A minibinder against a TfoX/Sxy family protein from Gemmobacter

Target sequence: MAADPGLLELMRSDMADRQDVREQRMFGGMAFMVSGHMACGLMPRGAFYRVGRARQAEALALDGTAVMNVTRRPMPDFVELAADCMGEDAARLTLLDMALTHIATLPPR

Starting binder sequence: MSPVEAARRAREAVERAIREGRELSPEELLEIVRSFMRKHKEELREIIEMGERGETGDEDVSYVLELLMYLVMFGVLTREEVDRLVA

Modelled complex:
């Protein structure tokens, strides 16, 4: 199932004031690239945010978040926000701020 | 082979490797995917196109699409590399 177009537009709106975001289609979802790094994105089950290992525990305190896993390997840099929780502006925008702050610490690509 | 059948075989290969090993590194997982890409380029291209068209109701197709996204998130694969491999 493809990523929800309404949630995609919500994420676009969250970043509408920025001039440095590039969208990259990703296998039925969308990745939002900043300085050549994937900051966040959307898959059918929800959004993901690259908050970095240092703030992962802080991010997971927000409702609707979970550790991202693939094939039982946790991804410590990323936090998933469930699609049905994306209506919560505070959690979504907090995660976005964490991700953008983390990306700003990385060398540009 | 159909893209759905190819997706099923890809999922099975990955799940078998998980069962046989306690934890796959992203690099090990990538090599399973690369081997699959070389053998089934046309089917994988169709799977990716199905995802871009929103035709992802099949669980095996969705599994493969999500796996590709995760490998990009890990930093061991780029979208450009996938495009070259299925070209």

The 87-residue binder began with its fourth helix against a nonpolar patch formed by target M38, M43, F48, M68, M75 and F78. Its third, fourth and fifth helices gathered around F27 in one target loop, while its first two reached another loop bearing T71 and R73. All structures and binding effects described here were computed, and experiments might show something different.

The first mutant, R79Y in the binder's fifth helix, was predicted to bind more weakly than the start. The arginine had lain against target M26 and F27 and hydrogen-bonded to the backbone of R25. A rigid tyrosine may have been unable to reproduce that arrangement, although the mutant could not be placed reliably on the target. The starting sequence remained the working design.

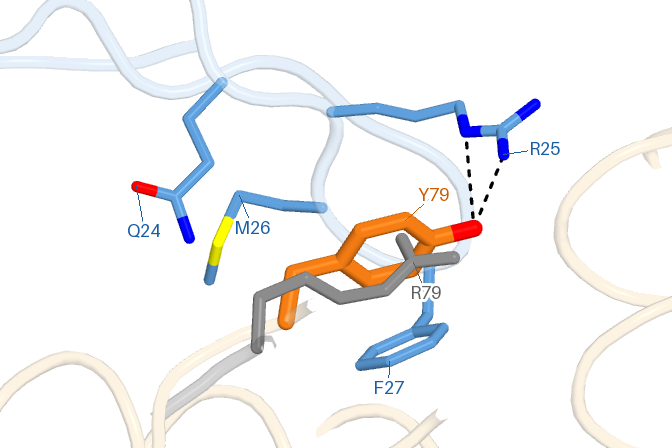
Binder R79Y beside target Q24, R25, M26 and F27, with the old side chain gray, the new one orange and target residues blue. These views use one predicted model apiece and draw its polar contacts as dashes; only those that persist from model to model count as bonds in the text.

Combining M73L, F74E and E80V left predicted affinity about the same. In the fourth helix, leucine kept methionine's nonpolar partners and added a backbone hydrogen bond to target R50, while E74 retained target M75 but lost V70 and R73. In the fifth, V80 gave up a hydrogen bond to target Q24. Gains and losses may have cancelled, and the substitutions were not kept.

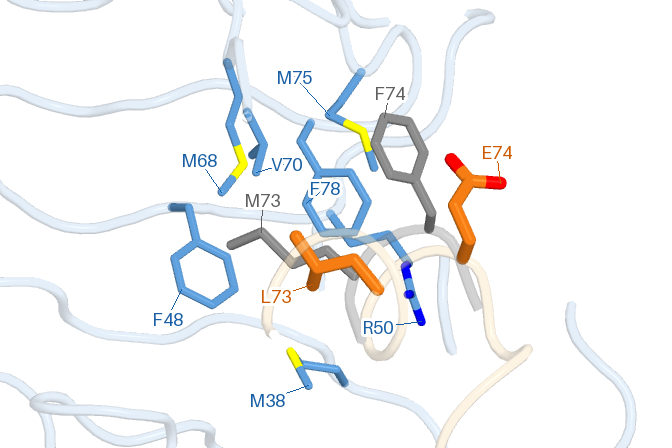
Binder M73L and F74E with target M38, F48, R50, M68, V70, M75 and F78.

With L29M, Y70I and V82A, predicted affinity fell sharply. Binder L29 had touched target T71, V82 had touched F27, and Y70 had covered M43, M68 and V70 while hydrogen-bonding to R45. Isoleucine lacks tyrosine's ring and hydroxyl, and alanine offers little surface, but no dependable complex emerged to show which loss mattered.

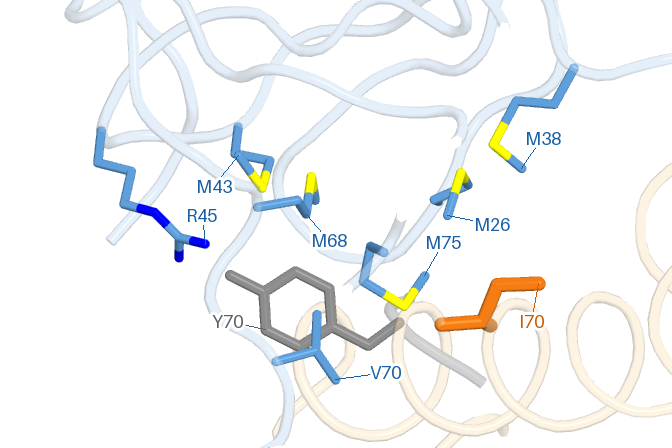
Binder Y70I near target M43, R45, M68 and V70.

The mutant carrying L24M, E52V and R79E was expected to be a far weaker binder. The backbone of loop residue L24 had bonded to target R73, and E52 in the third helix had only grazed R25 and G28. Reversing the charge at binder position 79 may have disrupted its hold on the F27 loop, though the new arrangement was uncertain and the substitutions were not separated.

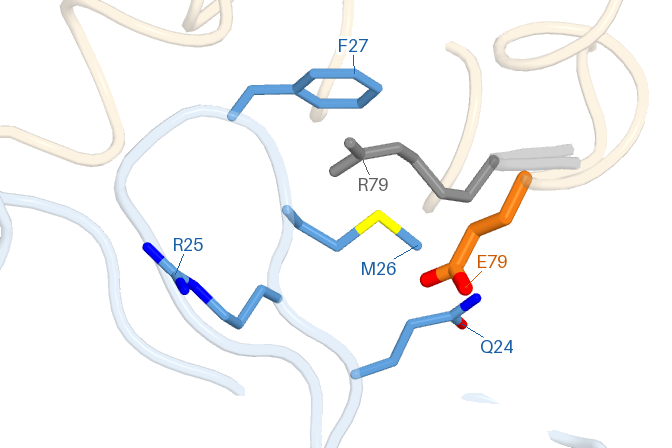
Binder R79E laid onto the earlier design's pose, beside target Q24, R25, M26 and F27.

On its own, V82F in the fifth helix was predicted to weaken binding. Valine had rested against target F27. The mutant's position was unresolved, but an added aromatic ring plausibly crowded the space around that residue.

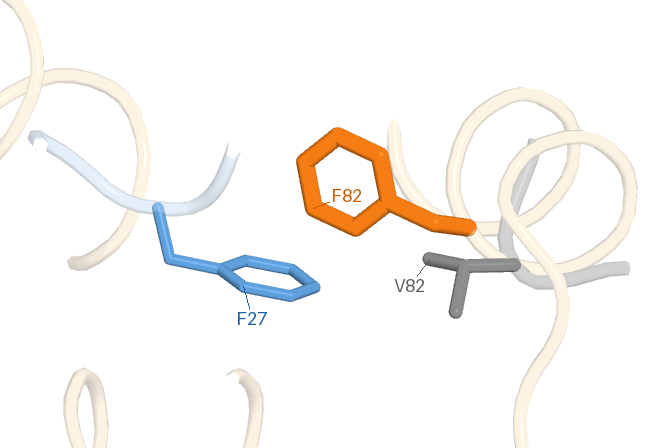
Binder V82F next to target F27.

The substitution I48W in the third helix gave a mutant predicted to bind much worse. Isoleucine had formed another wall around target F27, and the far larger tryptophan may have occupied room that the target's ring needed. No trustworthy placement was available to confirm this.

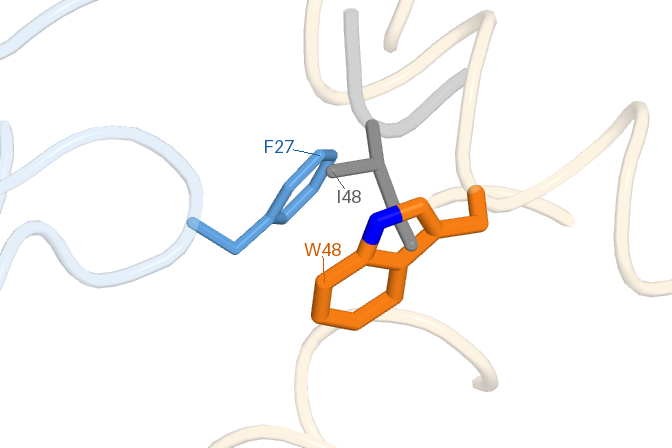
Binder I48W next to target F27.

Predicted affinity fell when V14S and L68V were made together. V14 in the first helix had met target T71, and L68 in the fourth had met F27. Both substitutions removed nonpolar surface, so either could have loosened the fit, but the new contacts could not be assigned.

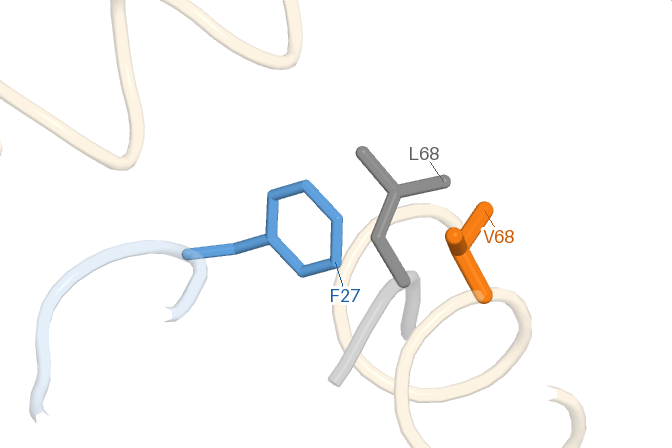
Binder L68V next to target F27.

A mutant with I18L, L24R and R79L was predicted to bind far more weakly. The original residues had engaged target T71, R73 and the F27 loop, respectively. Leucine cannot make arginine's side-chain hydrogen bonds, and R24 may have brought positive charge near target R73. Without a settled binding geometry, both explanations stayed tentative.

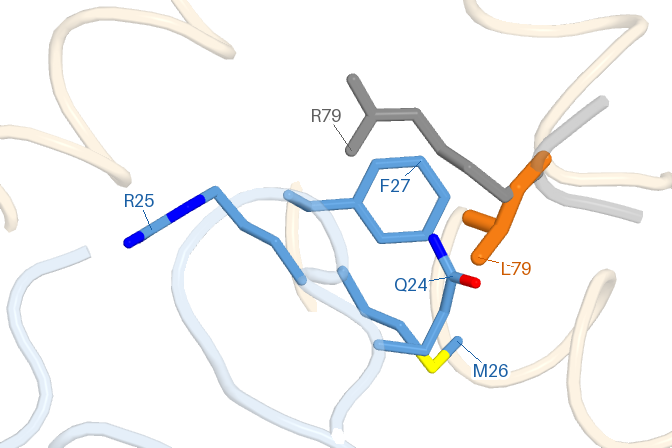
Binder R79L beside target Q24, R25, M26 and F27.

The loop substitution G57P made no appreciable difference to predicted binding. Neither glycine nor proline made lasting contact with the target, and the loop seemed to tolerate a more restricted backbone. The working design stayed as it was.

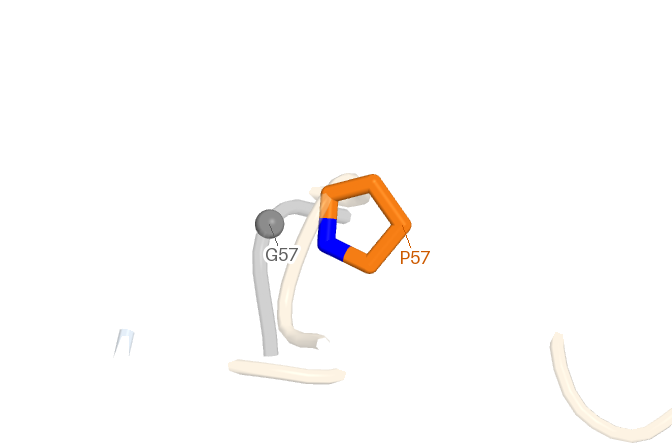
Binder G57P, with no target residue close enough to be drawn.

Together, L29I and V72K were predicted to weaken binding. L29 in the second helix had touched target T71, and V72 in the fourth had sat against M26 and F27. Burying a charged lysine among those nonpolar groups could have been costly, though the modelled complex was too uncertain to show it.

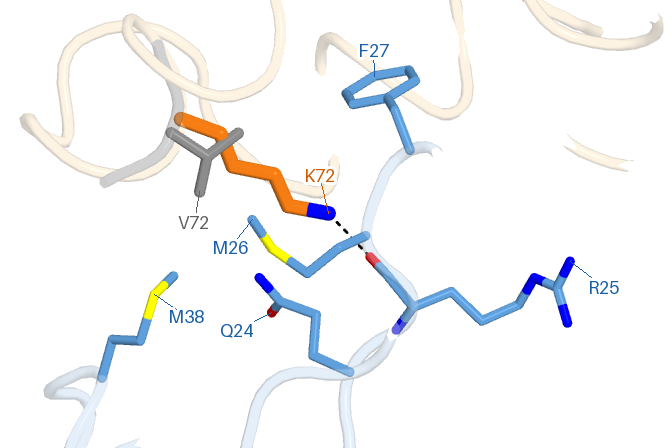
Binder V72K near target Q24, R25, M26, F27 and M38.

The mutant with L29I alone was predicted to bind more tightly and became the working design. Isoleucine touched target T71 as leucine had, and binder E80 lost its hydrogen bond to Q24, so the contacts did not explain the gain. The result did point to V72K as the harmful member of the preceding pair.

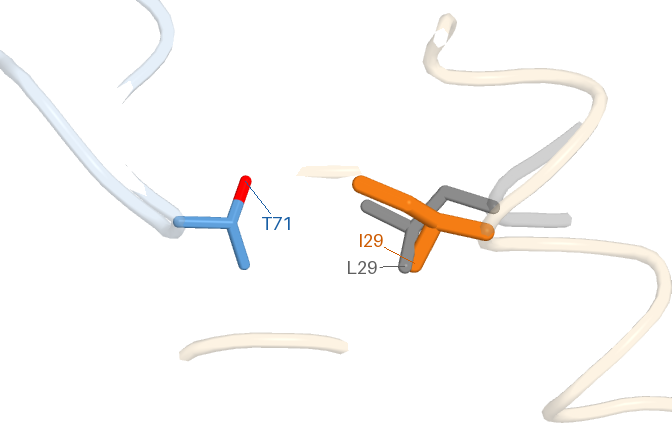
Binder L29I next to target T71.

Adding I18E and M69T raised predicted affinity, and both were carried forward. In the first helix, position 18 exchanged packing against target T71 and R72 for a salt bridge to R73. In the fourth, M69 had pressed on target M26, M43 and F48, whereas the smaller threonine only brushed M26, F27 and M43. The binder shifted, bringing I29 onto target R73 and Y63 onto T71, while its E15 and E23 lost salt bridges to R72 and R73. Either the new charge pairing or the reseating could have supplied the benefit.

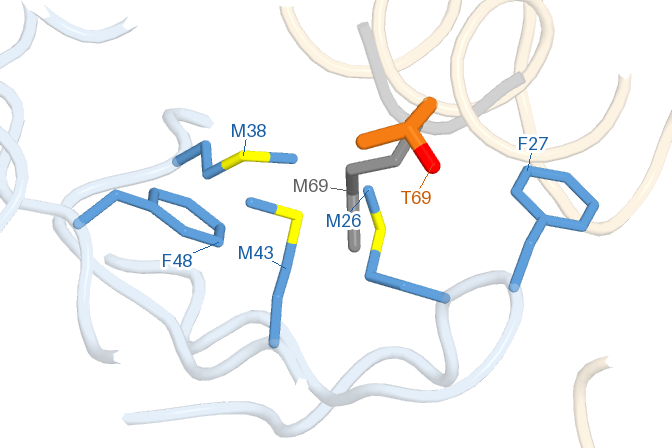
Binder M69T among target M26, F27, M38, M43 and F48.

The pair L68E and F74W, both in the fourth helix, was predicted to bind far worse than this working design. L68 had contacted target F27, and F74 had contacted M75. No credible binding mode was found, but a carboxylate would be a poor neighbor for F27, and tryptophan may have been too bulky beside M75.

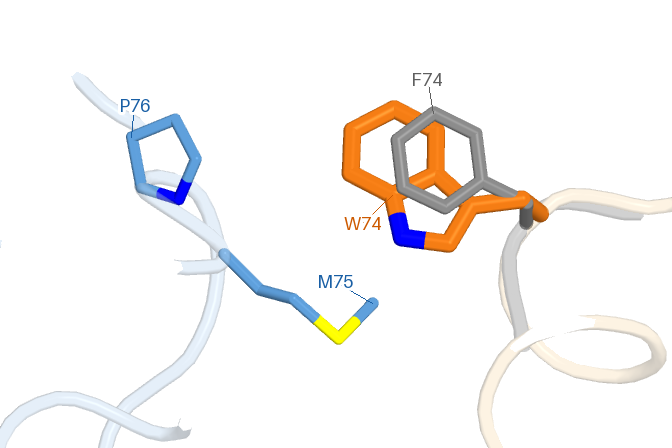
Binder F74W beside target M75 and P76.

With E52D, G57P and V72Q, predicted affinity rose greatly, and all three entered the working design. Aspartate preserved the salt bridge that E52 by then made with target R25, and proline stayed clear of the target. Glutamine kept valine's packing against target M26 and F27 while adding hydrogen bonds to Q24 and the backbone of R25. Its neutral amide can both donate and accept such bonds, which may explain why it suited a position where lysine apparently had not. V72Q was thus a plausible source of the gain, though it was never tested alone.

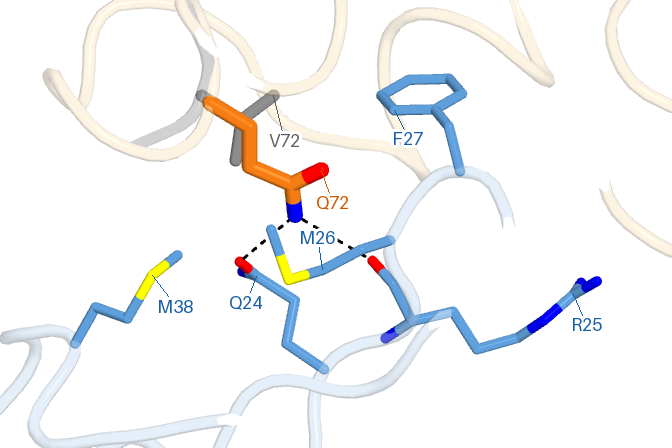
Binder V72Q near target Q24, R25, M26, F27 and M38.

The loop substitutions G54L and L77I were predicted to weaken binding severely and were dropped. Where glycine had skimmed target A2, leucine lay against M1 and A2, and I77 came just within reach of F27. Binder Q72 gained contact with target M38, while R79 lost its packing against M26. These contacts hardly explained so large a fall, and replacing a flexible glycine may have strained the loop.

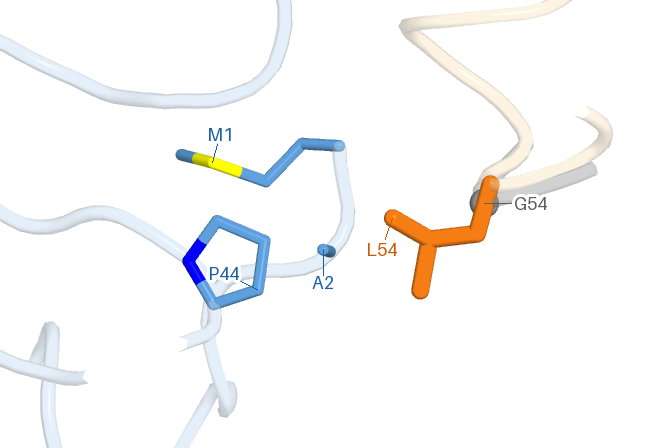
Binder G54L near target M1, A2 and P44.

The mutant combining V33L, L71A and R79Y was expected to be a much weaker binder. Positions 33 and 71, in the second and fourth helices, had no persistent target partner before or after, but could have affected the binder's own packing. Tyrosine still lay against target R25, M26 and F27, yet lost arginine's hydrogen bond to the M26 backbone. A new bond from binder T69 to the F27 backbone apparently did not compensate.

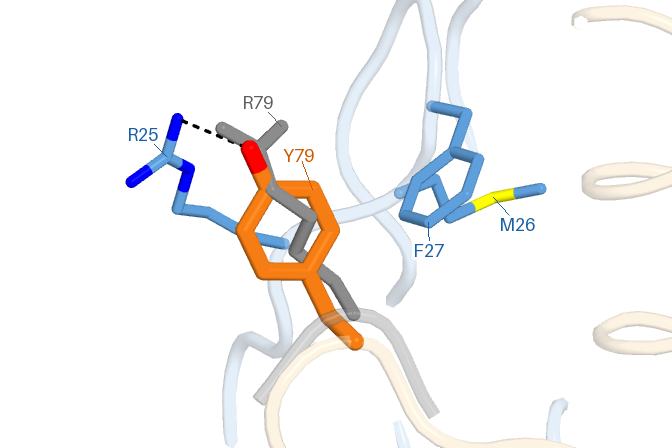
Binder R79Y beside target R25, M26 and F27.

The best design therefore carried I18E, L29I, E52D, G57P, M69T and V72Q. It was predicted to bind far more tightly than the start, with a confidently modelled interface.

Final binder sequence: MSPVEAARRAREAVERAEREGRELSPEEILEIVRSFMRKHKEELREIIEMGDRGETPDEDVSYVLELLTYLQMFGVLTREEVDRLVA

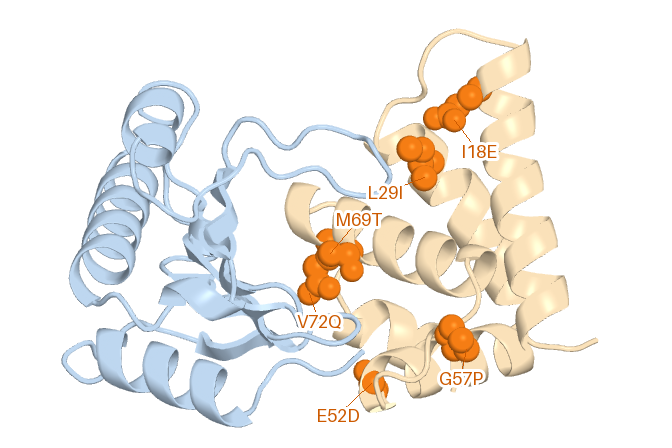
The final complex, with the target pale blue, the binder pale orange and side chains that differ from the start as orange spheres.

Overall, the predictions favored a binder that enclosed target F27 with moderately sized aliphatic side chains at I48, L68 and V82, and that hydrogen-bonded to the neighboring backbone through Q72 and R79. Binder M73 covered the methionine-rich patch, flanked by T69, Y70 and F74, and leucine at position 73 reached much the same surface. At the edges, the favored design paired acidic E18 and D52 with target R73 and R25, and had isoleucine in place of leucine at position 29.

The predictions disfavored large aromatic residues at binder positions 48 and 82, and every mutant that replaced R79. Evidence from combined substitutions also argued, less firmly, against shortening or charging L68, placing lysine at position 72, removing the ring of Y70 or giving up the loop glycine at position 54.